# Reading a globin's surface, one mutant at a time

The surface in question is a mostly helical patch on a globin from Rhodobacterales. It combines charged and polar side chains, including arginine, lysine and threonine, with a group of hydrophobic ones, and takes in a few loop residues as well. An 83-residue minibinder covers it, mainly with its first helix, its fifth helix and its C-terminal tail.

Target sequence: MSITEHELRMVQACLDRLRDDFDTRSMYFYDALFTRAPHLKSMFRDDLAGQGMKFMSTLDTIVLKLDNEDALASRYKGLGDMHATIGVEAADFQPMEEALIDTMRDALGDDFTPELETAWRKAYAIVSENMIRRGGMTR

Starting binder: SRERDLKFVEVFQDYAKILPKDEKVEALKALVKEYPEVGVDPSEVEKLSEKELDELVDRTMKVIKKRGPTDQGMKAMQSMPLF

This is the structural model for those sequences.
């Protein structure tokens, strides 16, 4: 999966635009995720509102350095290991992708263009593939 | 399960040390608030050097392992790594 510099800048600009709304977007994301994949609900504790800023801030930090996988290698391993420890499997990243896309579409309305969706799906693929590969969820 | 929670604490200890300073501070503030036995006021965490923050991670995780992770402590740790 290759993401162009333009696509990366589109994703980064999207996150910059939404920065003041990160808590709301995280709450939407978890609602969309648990609708699509109810089995994941037991893996997440109830106090998501207080932690929503951290979810979106982590995503923002990763996306800032997305074109430098080596700079993120330890972070991908840690994130992958933690997801594996709570019982998340590689297949679960598919509904997580769709929940993220749902969240961006809801947040941006008509500004969520097909080009931006493609950019987001490429960014997500890089993140999830690295987490799965480095965190021991492969095979 | 309790075994899964304790395993998560072990993995989180290493992960917390690789976080950027501002993320490390936010995680530690939440944890020292939930585990006052650590003996650090949350407002003091912001004043610590990177090396002192890493030492606080180790001290905090030791307290959590000894006392057993609380639901609030697990929520604080799990919200940081998920996604």
């Amino acid at each position: 999966m290759s993401i162009t510099e333009h696509e990366l800048r589109m994703v980064q600009a999207c996150l910059d635009r939404l920065r003041d709304d990160f808590d709301t977007r995280s709450m939407y994301f978890y609602d969309a995720l648990f609708t699509r994949a109810p089995h994941l609900k037991s893996m997440f504790r109830d106090d998501l509102a207080g932690q929503g800023m951290k979810f979106m801030s982590t995503l923002d930090t990763i996306v800032l350095k997305l074109d430098n996988e080596d700079a993120l290698a330890s972070r991908y391993k840690g994130l992958g290991d933690m997801h594996a420890t709570i019982g998340v499997e590689a297949a679960d990243f598919q509904p997580m992708e769709e929940a993220l896309i749902d969240t961006m579409r809801d947040a941006l309305g008509d500004d969520f263009t097909p080009e931006l969706e493609t950019a987001w799906r490429k960014a997500y693929a890089i993140v999830s593939e690295n987490m799965i590969r480095r965190g021991g969820m492969t095979r | 399960s309790r075994e899964r929670d304790l395993k998560f604490v072990e993995v989180f200890q290493d992960y917390a040390k690789i976080l950027p300073k501002d993320e490390k501070v936010e995680a530690l503030k939440a944890l020292v608030k939930e585990y006052p036995e650590v003996g650090v006021d949350p407002s003091e965490v912001e004043k610590l050097s990177e090396k002192e923050l890493d030492e606080l991670v180790d001290r905090t995780m030791k307290v959590i392992k000894k006392r057993g992770p609380t639901d609030q402590g697990m929520k604080a740790m799990q919200s940081m790594p998920l996604f």

Every structure and every change in binding described here comes from computer prediction, with nothing measured at the bench. Each mutant is made from, and compared with, the best design so far, called the parent sequence.

## 1. M80Y/L82A

The binder's Met80 makes a backbone hydrogen bond to target Thr58, while its Leu82 only grazes target Phe55 and His83. Does the M80Y/L82A mutant still hold onto the target as well as before?

Result: Yes, and it is predicted to hold even better. Tyr80 rests against target Lys54 and Met82, Ala82 settles onto target Phe55, and binder Pro81 reaches target His83. The smaller alanine may let the tail sit closer while the ring adds contact, though their contributions cannot be separated. Both substitutions are kept.

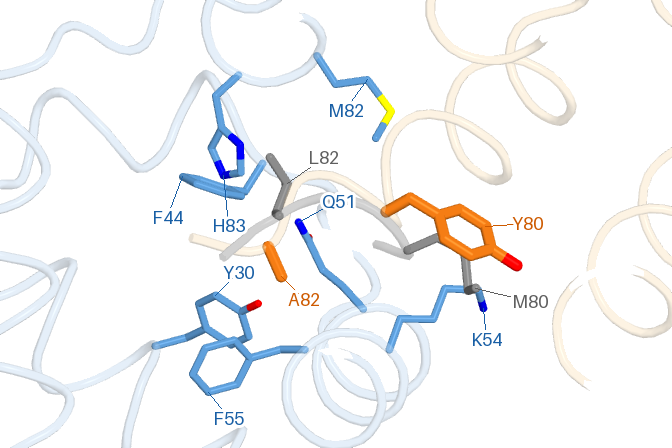
L82A and M80Y near target Lys54, Phe55, Met82 and His83, with old side chains gray, new ones orange and target residues blue. Only one of the repeated predictions is pictured each time, with dashes for its possible hydrogen bonds; the description keeps to bonds found in a majority of the models.

## 2. F8L/E23D/S79L

Binder Phe8 lies across target Met82, Thr85 and Ile86. Binder Glu23 forms a salt bridge with target Arg75, and Ser79 touches target Gln51 and Lys54. Does F8L/E23D/S79L weaken binding?

Result: Yes, the prediction says it does. Leu8 no longer reaches target Ile86, Asp23 pairs with target Lys54 instead of Arg75, and Leu79 adds target Gly50. Shortening the first two side chains may cost more than the added contact returns. The parent sequence stays.

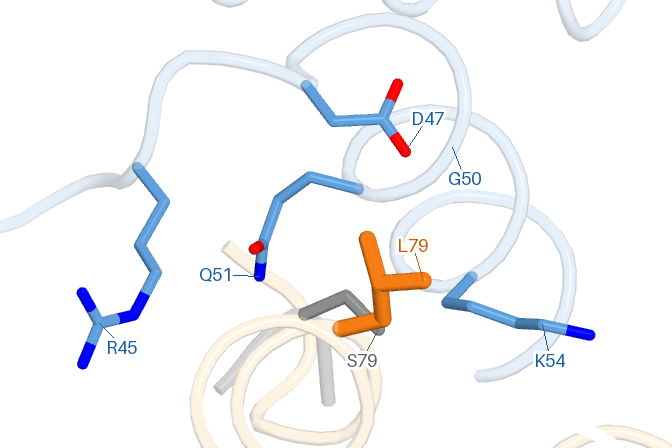
S79L beside target Gly50, Gln51 and Lys54.

## 3. I18T/P20Y/E46D

On the binder, Ile18 leans on target Ser74 and Arg75, Pro20 brushes that same arginine, and Glu46 has no lasting contact. Is complex formation favored or disfavored by I18T/P20Y/E46D?

Result: Favored, as modeled. Thr18 keeps both neighbors and adds a backbone hydrogen bond to target Arg75, although binder Tyr15 loses its hydrogen bond there. Tyr20 reaches target Thr61, plausibly widening the interface, while Asp46 stays out of contact. All three substitutions carry forward.

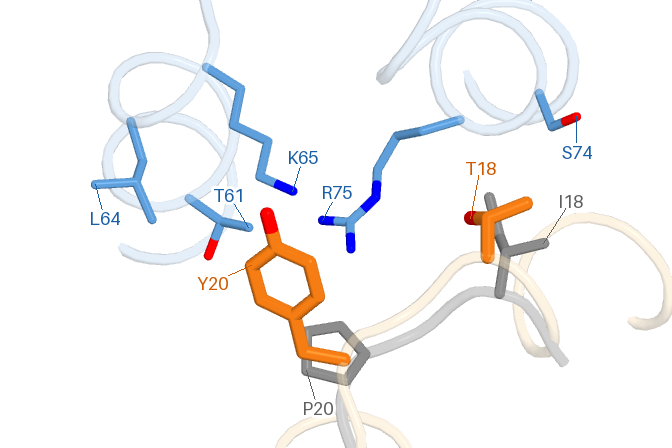
I18T and P20Y with target Thr61, Lys65, Ser74 and Arg75.

## 4. V11A

Binder Val11 nestles against target Asp81 and Met82. In what direction, if any, would V11A move binding?

Result: Downward, by prediction. Ala11 has no stable partner, the binder shifts, and its Gln78 loses hydrogen bonds to target Arg45 and Gln51. Valine's branched side chain seems to brace the first helix, with consequences for the whole pose. The parent sequence keeps valine.

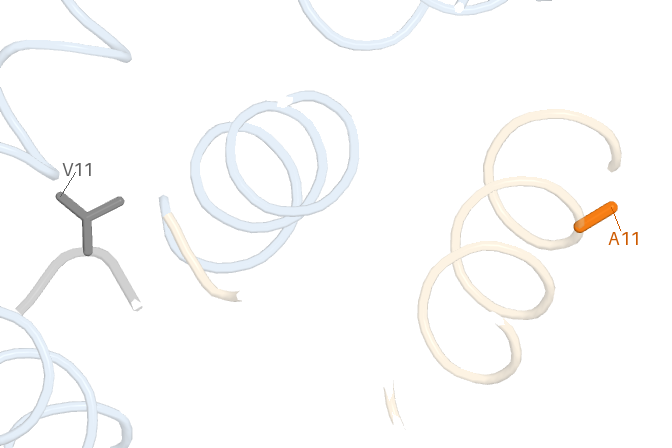
V11A, with the old binder laid onto the new pose and no target residue close enough to draw.

## 5. F83Y

The binder's last residue, Phe83, sits among target Phe55, Thr58, Leu59, Tyr124, Val127 and Met131, with a backbone hydrogen bond to target His83. How, does F83Y change binding?

Result: It erodes predicted binding. Tyr83 loses those pocket contacts and rests only against target His83. Tyrosine differs by just a hydroxyl, which is probably costly to bury in such greasy surroundings. Phenylalanine stays.

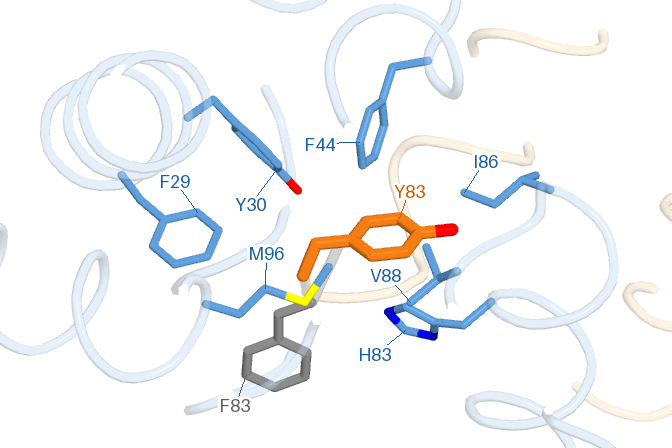
F83Y with target Phe29, Tyr30, His83 and Met96.

## 6. L19F/Y20N

In the loop after the binder's first helix, Leu19 skims target Arg75 and Tyr20 lies on target Thr61. Does the L19F/Y20N mutant hold on as well as the parent sequence?

Result: No, it is expected to hold on less well. Phe19 gains target Thr61, Lys65, Leu72 and Arg75, but Asn20 loses touch and the pose shifts. Binder Asp5, Lys7 and Phe8 part from target Arg45, Thr85 and Met82, respectively. The local gain may come at the price of displacing the first helix, and neither substitution is kept.

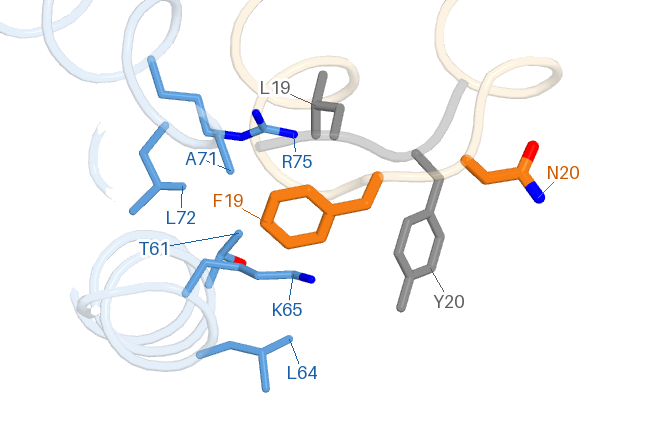
L19F and Y20N near target Thr61, Lys65, Leu72 and Arg75, with the old binder laid onto the new pose.

## 7. Q78Y/P81S/F83W

Binder Gln78 hydrogen-bonds to target Arg45 and Gln51, Pro81 touches target Met82 and His83, and Phe83 fills the hydrophobic pocket. Does Q78Y/P81S/F83W weaken binding?

Result: Yes, computed binding falls. Trp83 still occupies the pocket, but Tyr78 trades the hydrogen bonds for packing against target Phe44, Arg45 and Ile86, and Ser81 retains only target Met82. Lost polar bonds or the bulkier indole ring could be responsible. The parent sequence is unchanged.

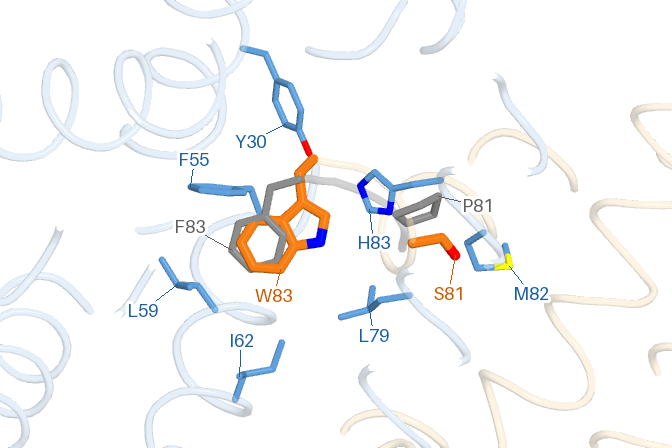
F83W and P81S among target Phe55, Leu59, Leu79, Met82 and His83.

## 8. K75V/S79E

On the binder's fifth helix, Lys75 lies along target Arg45, and Ser79 meets target Gln51 and Lys54. Is complex formation favored or disfavored by K75V/S79E?

Result: Disfavored, in the prediction. Val75 and Glu79 keep the same partners, and binder Ala82 slips off target Phe55. Beyond that hint of a disturbed tail, the contacts do not explain the decline. Both substitutions are dropped.

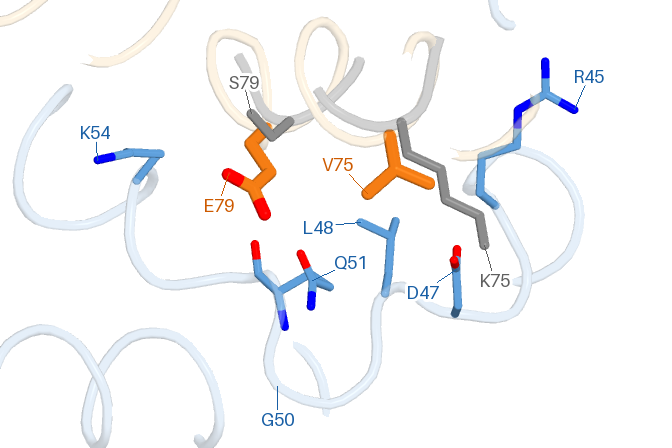
S79E and K75V beside target Arg45, Gln51 and Lys54.

## 9. P81A

In the binder's tail, Pro81 sits against target Met82 and His83. Which way, if at all, would P81A move binding?

Result: Upward, as computed. Ala81 keeps target Met82 and makes a backbone hydrogen bond to target Gln51, as binder Gln78 gives up its own. Binder Phe83 also gains packing against target His83. Removing proline's ring frees the backbone, which may help the tail settle. P81A joins the parent sequence.

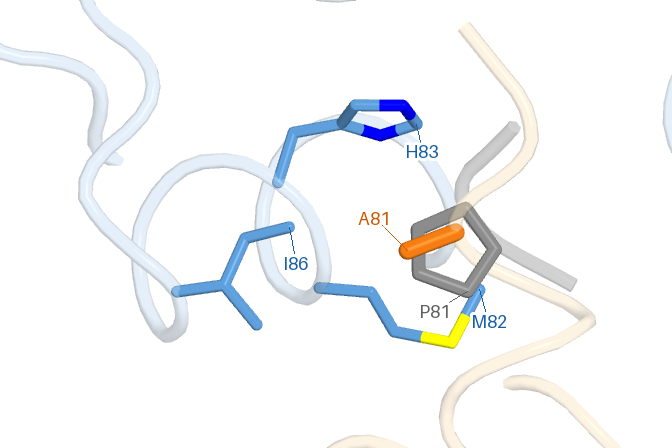
P81A next to target Met82, His83 and Ile86.

## 10. Y15F/E23A/A82M

Binder Tyr15 covers target Arg75, Gly78, Leu79 and Met82, and Glu23 pairs with that arginine. Binder Ala82 touches target Lys54 and Phe55, with a backbone hydrogen bond to target Tyr30. What does Y15F/E23A/A82M do to binding?

Result: It sharply erodes predicted binding. Phe15 and Ala23 both let go of target Arg75. The binder's new Met82 moves to target His83, and its Phe83 exchanges target Leu59 and Val127 for Phe29 and Met96. A missing salt bridge and a crowded tail are both plausible causes. The parent sequence stands.

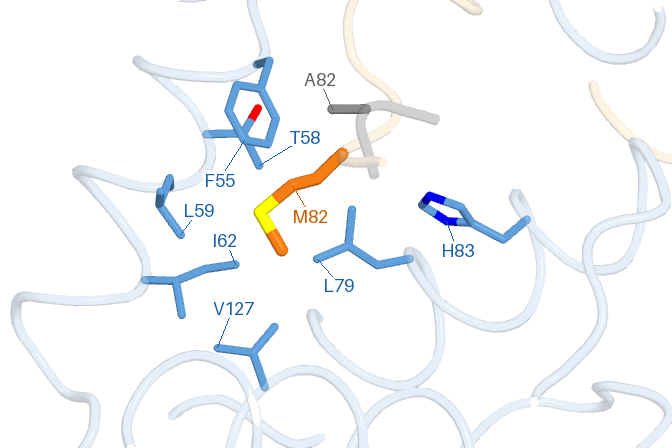
A82M with target Phe55, Leu59, His83 and Val127.

## 11. S79Y

Binder Ser79 now touches just target Gln51. Does the S79Y mutant still grip the target as well as before?

Result: No, its predicted grip is far weaker. Tyr79 hydrogen-bonds to target Gln51 and spreads over Gly52, Met53 and Lys54. Meanwhile, binder Gln78 switches its hydrogen bonding to the target's backbone, Tyr80 leaves target Met82, and Ala82 loses its bond to target Tyr30. The large ring appears to make contacts at its neighbors' expense, and serine stays.

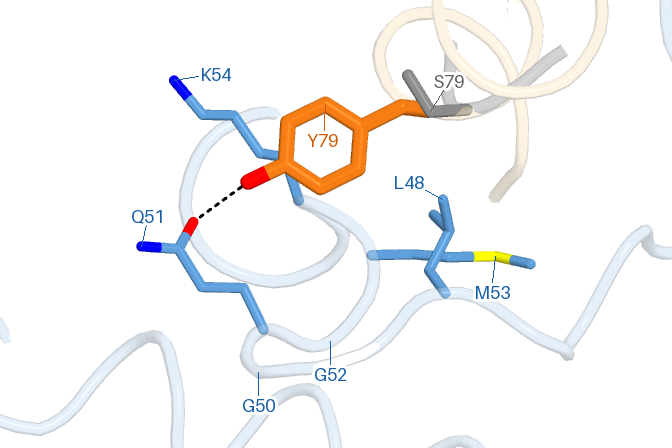
S79Y against target Gln51, Gly52, Met53 and Lys54.

## 12. R4Q/E23Y/F83N

Binder Arg4 hydrogen-bonds to the backbone of target Thr85, Glu23 pairs with target Arg75, and Phe83 occupies the pocket. Does R4Q/E23Y/F83N weaken binding?

Result: Yes, drastically, according to the prediction. The binder can no longer be placed reliably, so there are no new contacts to read. Putting a small polar asparagine in place of the pocket's ring is a likely cause, though the other substitutions may contribute. None is kept.

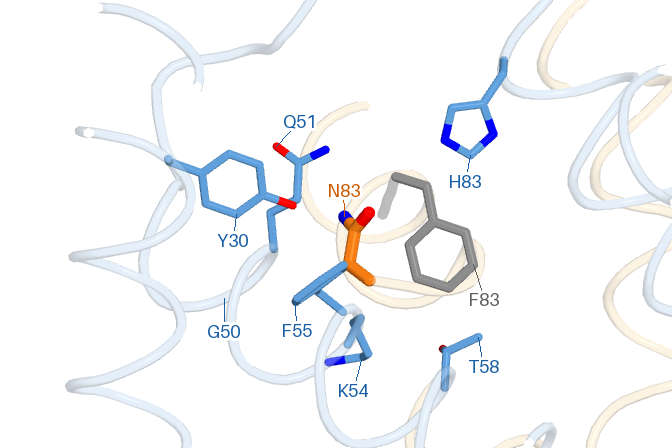
F83N near target Tyr30, Phe55, Thr58 and His83, with the mutant laid onto the earlier design's pose.

## 13. R2E/Q78E

Binder Arg2 makes no sustained contact, while Gln78 touches and hydrogen-bonds to target Arg45. Is complex formation favored or disfavored by R2E/Q78E?

Result: Favored, by prediction. Glu78 forms a salt bridge with target Arg45, and binder Ser79 gains contact with target Met53 and a backbone-to-backbone hydrogen bond with target Lys54. Glu2 stays out of contact, so the new charge pair is the likelier explanation, although it is not tested alone. Both substitutions enter the parent sequence.

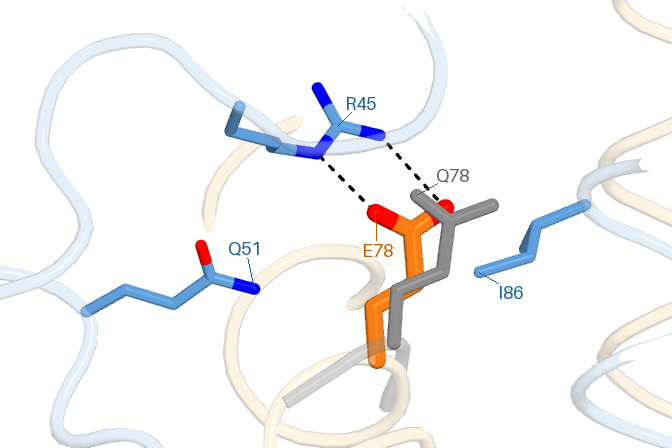
Q78E with target Arg45, Gln51 and Ile86.

## 14. F8I/E78R/Y80F

Binder Phe8 spans target Met82, Thr85 and Ile86, Glu78 pairs with target Arg45, and Tyr80 rests on target Lys54 and Met82. In what direction, if any, would F8I/E78R/Y80F move binding?

Result: Steeply downward, as modeled. Ile8 keeps only target Thr85, Phe80 keeps only target Lys54, and Arg78 merely brushes target Ile86. Reversing the charge removes the salt bridge, probably compounding the thinner packing around target Met82. The parent sequence is retained.

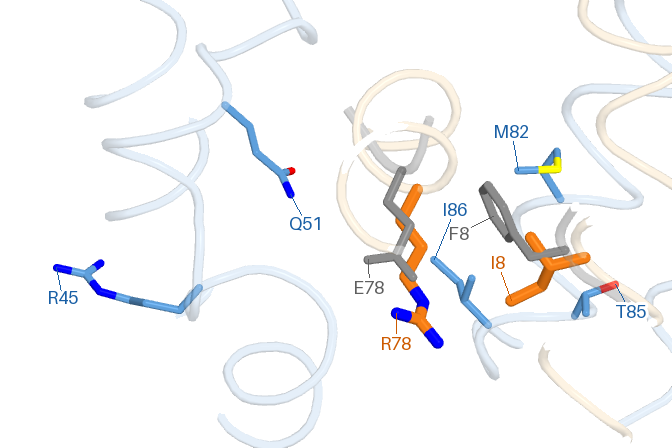
F8I and E78R near target Arg45, Met82, Thr85 and Ile86.

## 15. R4W/Y20T/E23Y

Binder Arg4 touches target Ile86, close to the like charge of target Arg45. Binder Tyr20 lies on target Thr61 and Lys65, and Glu23 bonds to target Thr61 and Arg75. In short, how does R4W/Y20T/E23Y change binding?

Result: It greatly erodes computed binding. Trp4 bonds to the backbone of target Thr85, Thr20 keeps only target Thr61, and Tyr23 hydrogen-bonds to target Ser57. The salt bridge to target Arg75 is gone, and binder Tyr15 leaves that arginine too. These losses may outweigh the new bonds. Nothing carries forward.

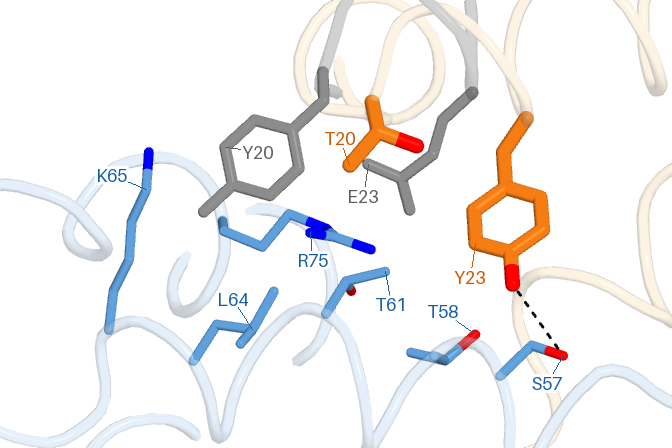
E23Y and Y20T with target Ser57, Thr61, Lys65 and Arg75.

## 16. F8W/E78K

Binder Phe8 still covers target Met82, Thr85 and Ile86, and Glu78 still pairs with target Arg45. Does the F8W/E78K mutant hold on as well as the parent sequence?

Result: No, it is predicted to hold on far less well. Trp8 keeps the same partners, but Lys78 lies against target Arg45 without a salt bridge, and binder Ser79 loses target Met53. Repulsion between positive charges is a reasonable suspect, though tryptophan's bulk cannot be excluded. Neither substitution is kept.

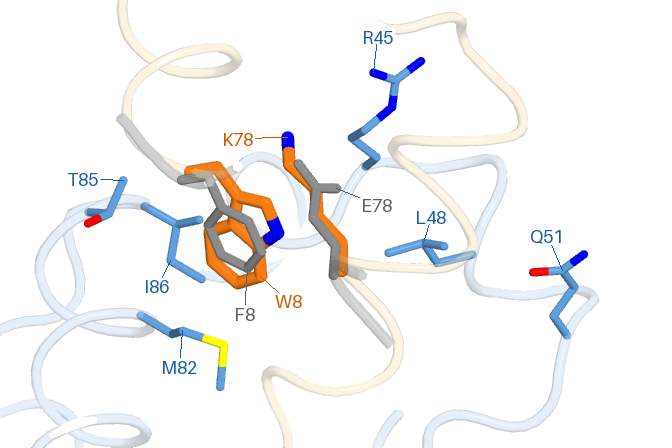
F8W and E78K beside target Arg45, Met82, Thr85 and Ile86.

## What this globin wants from a binder

The best design is mutant 13, which carries R2E/I18T/P20Y/E46D/Q78E/M80Y/P81A/L82A relative to the start. Its predicted binding is far better than the starting binder's, and its interface is modeled with confidence.

Final binder: SEERDLKFVEVFQDYAKTLYKDEKVEALKALVKEYPEVGVDPSEVDKLSEKELDELVDRTMKVIKKRGPTDQGMKAMESYAAF

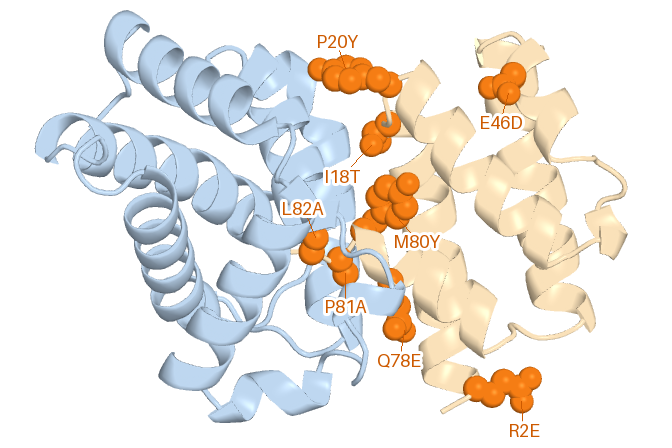
The whole final complex, with the target pale blue, the binder pale orange and side chains that differ from the start as orange spheres.

The predictions favor a phenylalanine at binder position 83, seated in the pocket lined by target Phe55, Leu59, Val127 and Met131. Even an added hydroxyl is disfavored there. Leading into it, they favor a small Ser79, an aromatic Tyr80 and alanines at 81 and 82.

They also favor a glutamate facing each of two target arginines: binder Glu23 for Arg75, and binder Glu78 for Arg45. Every mutant that replaces either glutamate fares worse, though always alongside other substitutions. Along the binder's first helix, Phe8, Val11 and Tyr15 supply hydrophobic bulk around target Met82, while binder Thr18 and Tyr20 extend the footprint to target Ser74 and Thr61.

The predictions argue against polar side chains in the pocket, a large ring at binder position 79, a positive charge at 78 and trimming Val11 to alanine. Judge each substitution across the whole interface, since a side chain that gains contacts of its own can pull its neighbors away from theirs.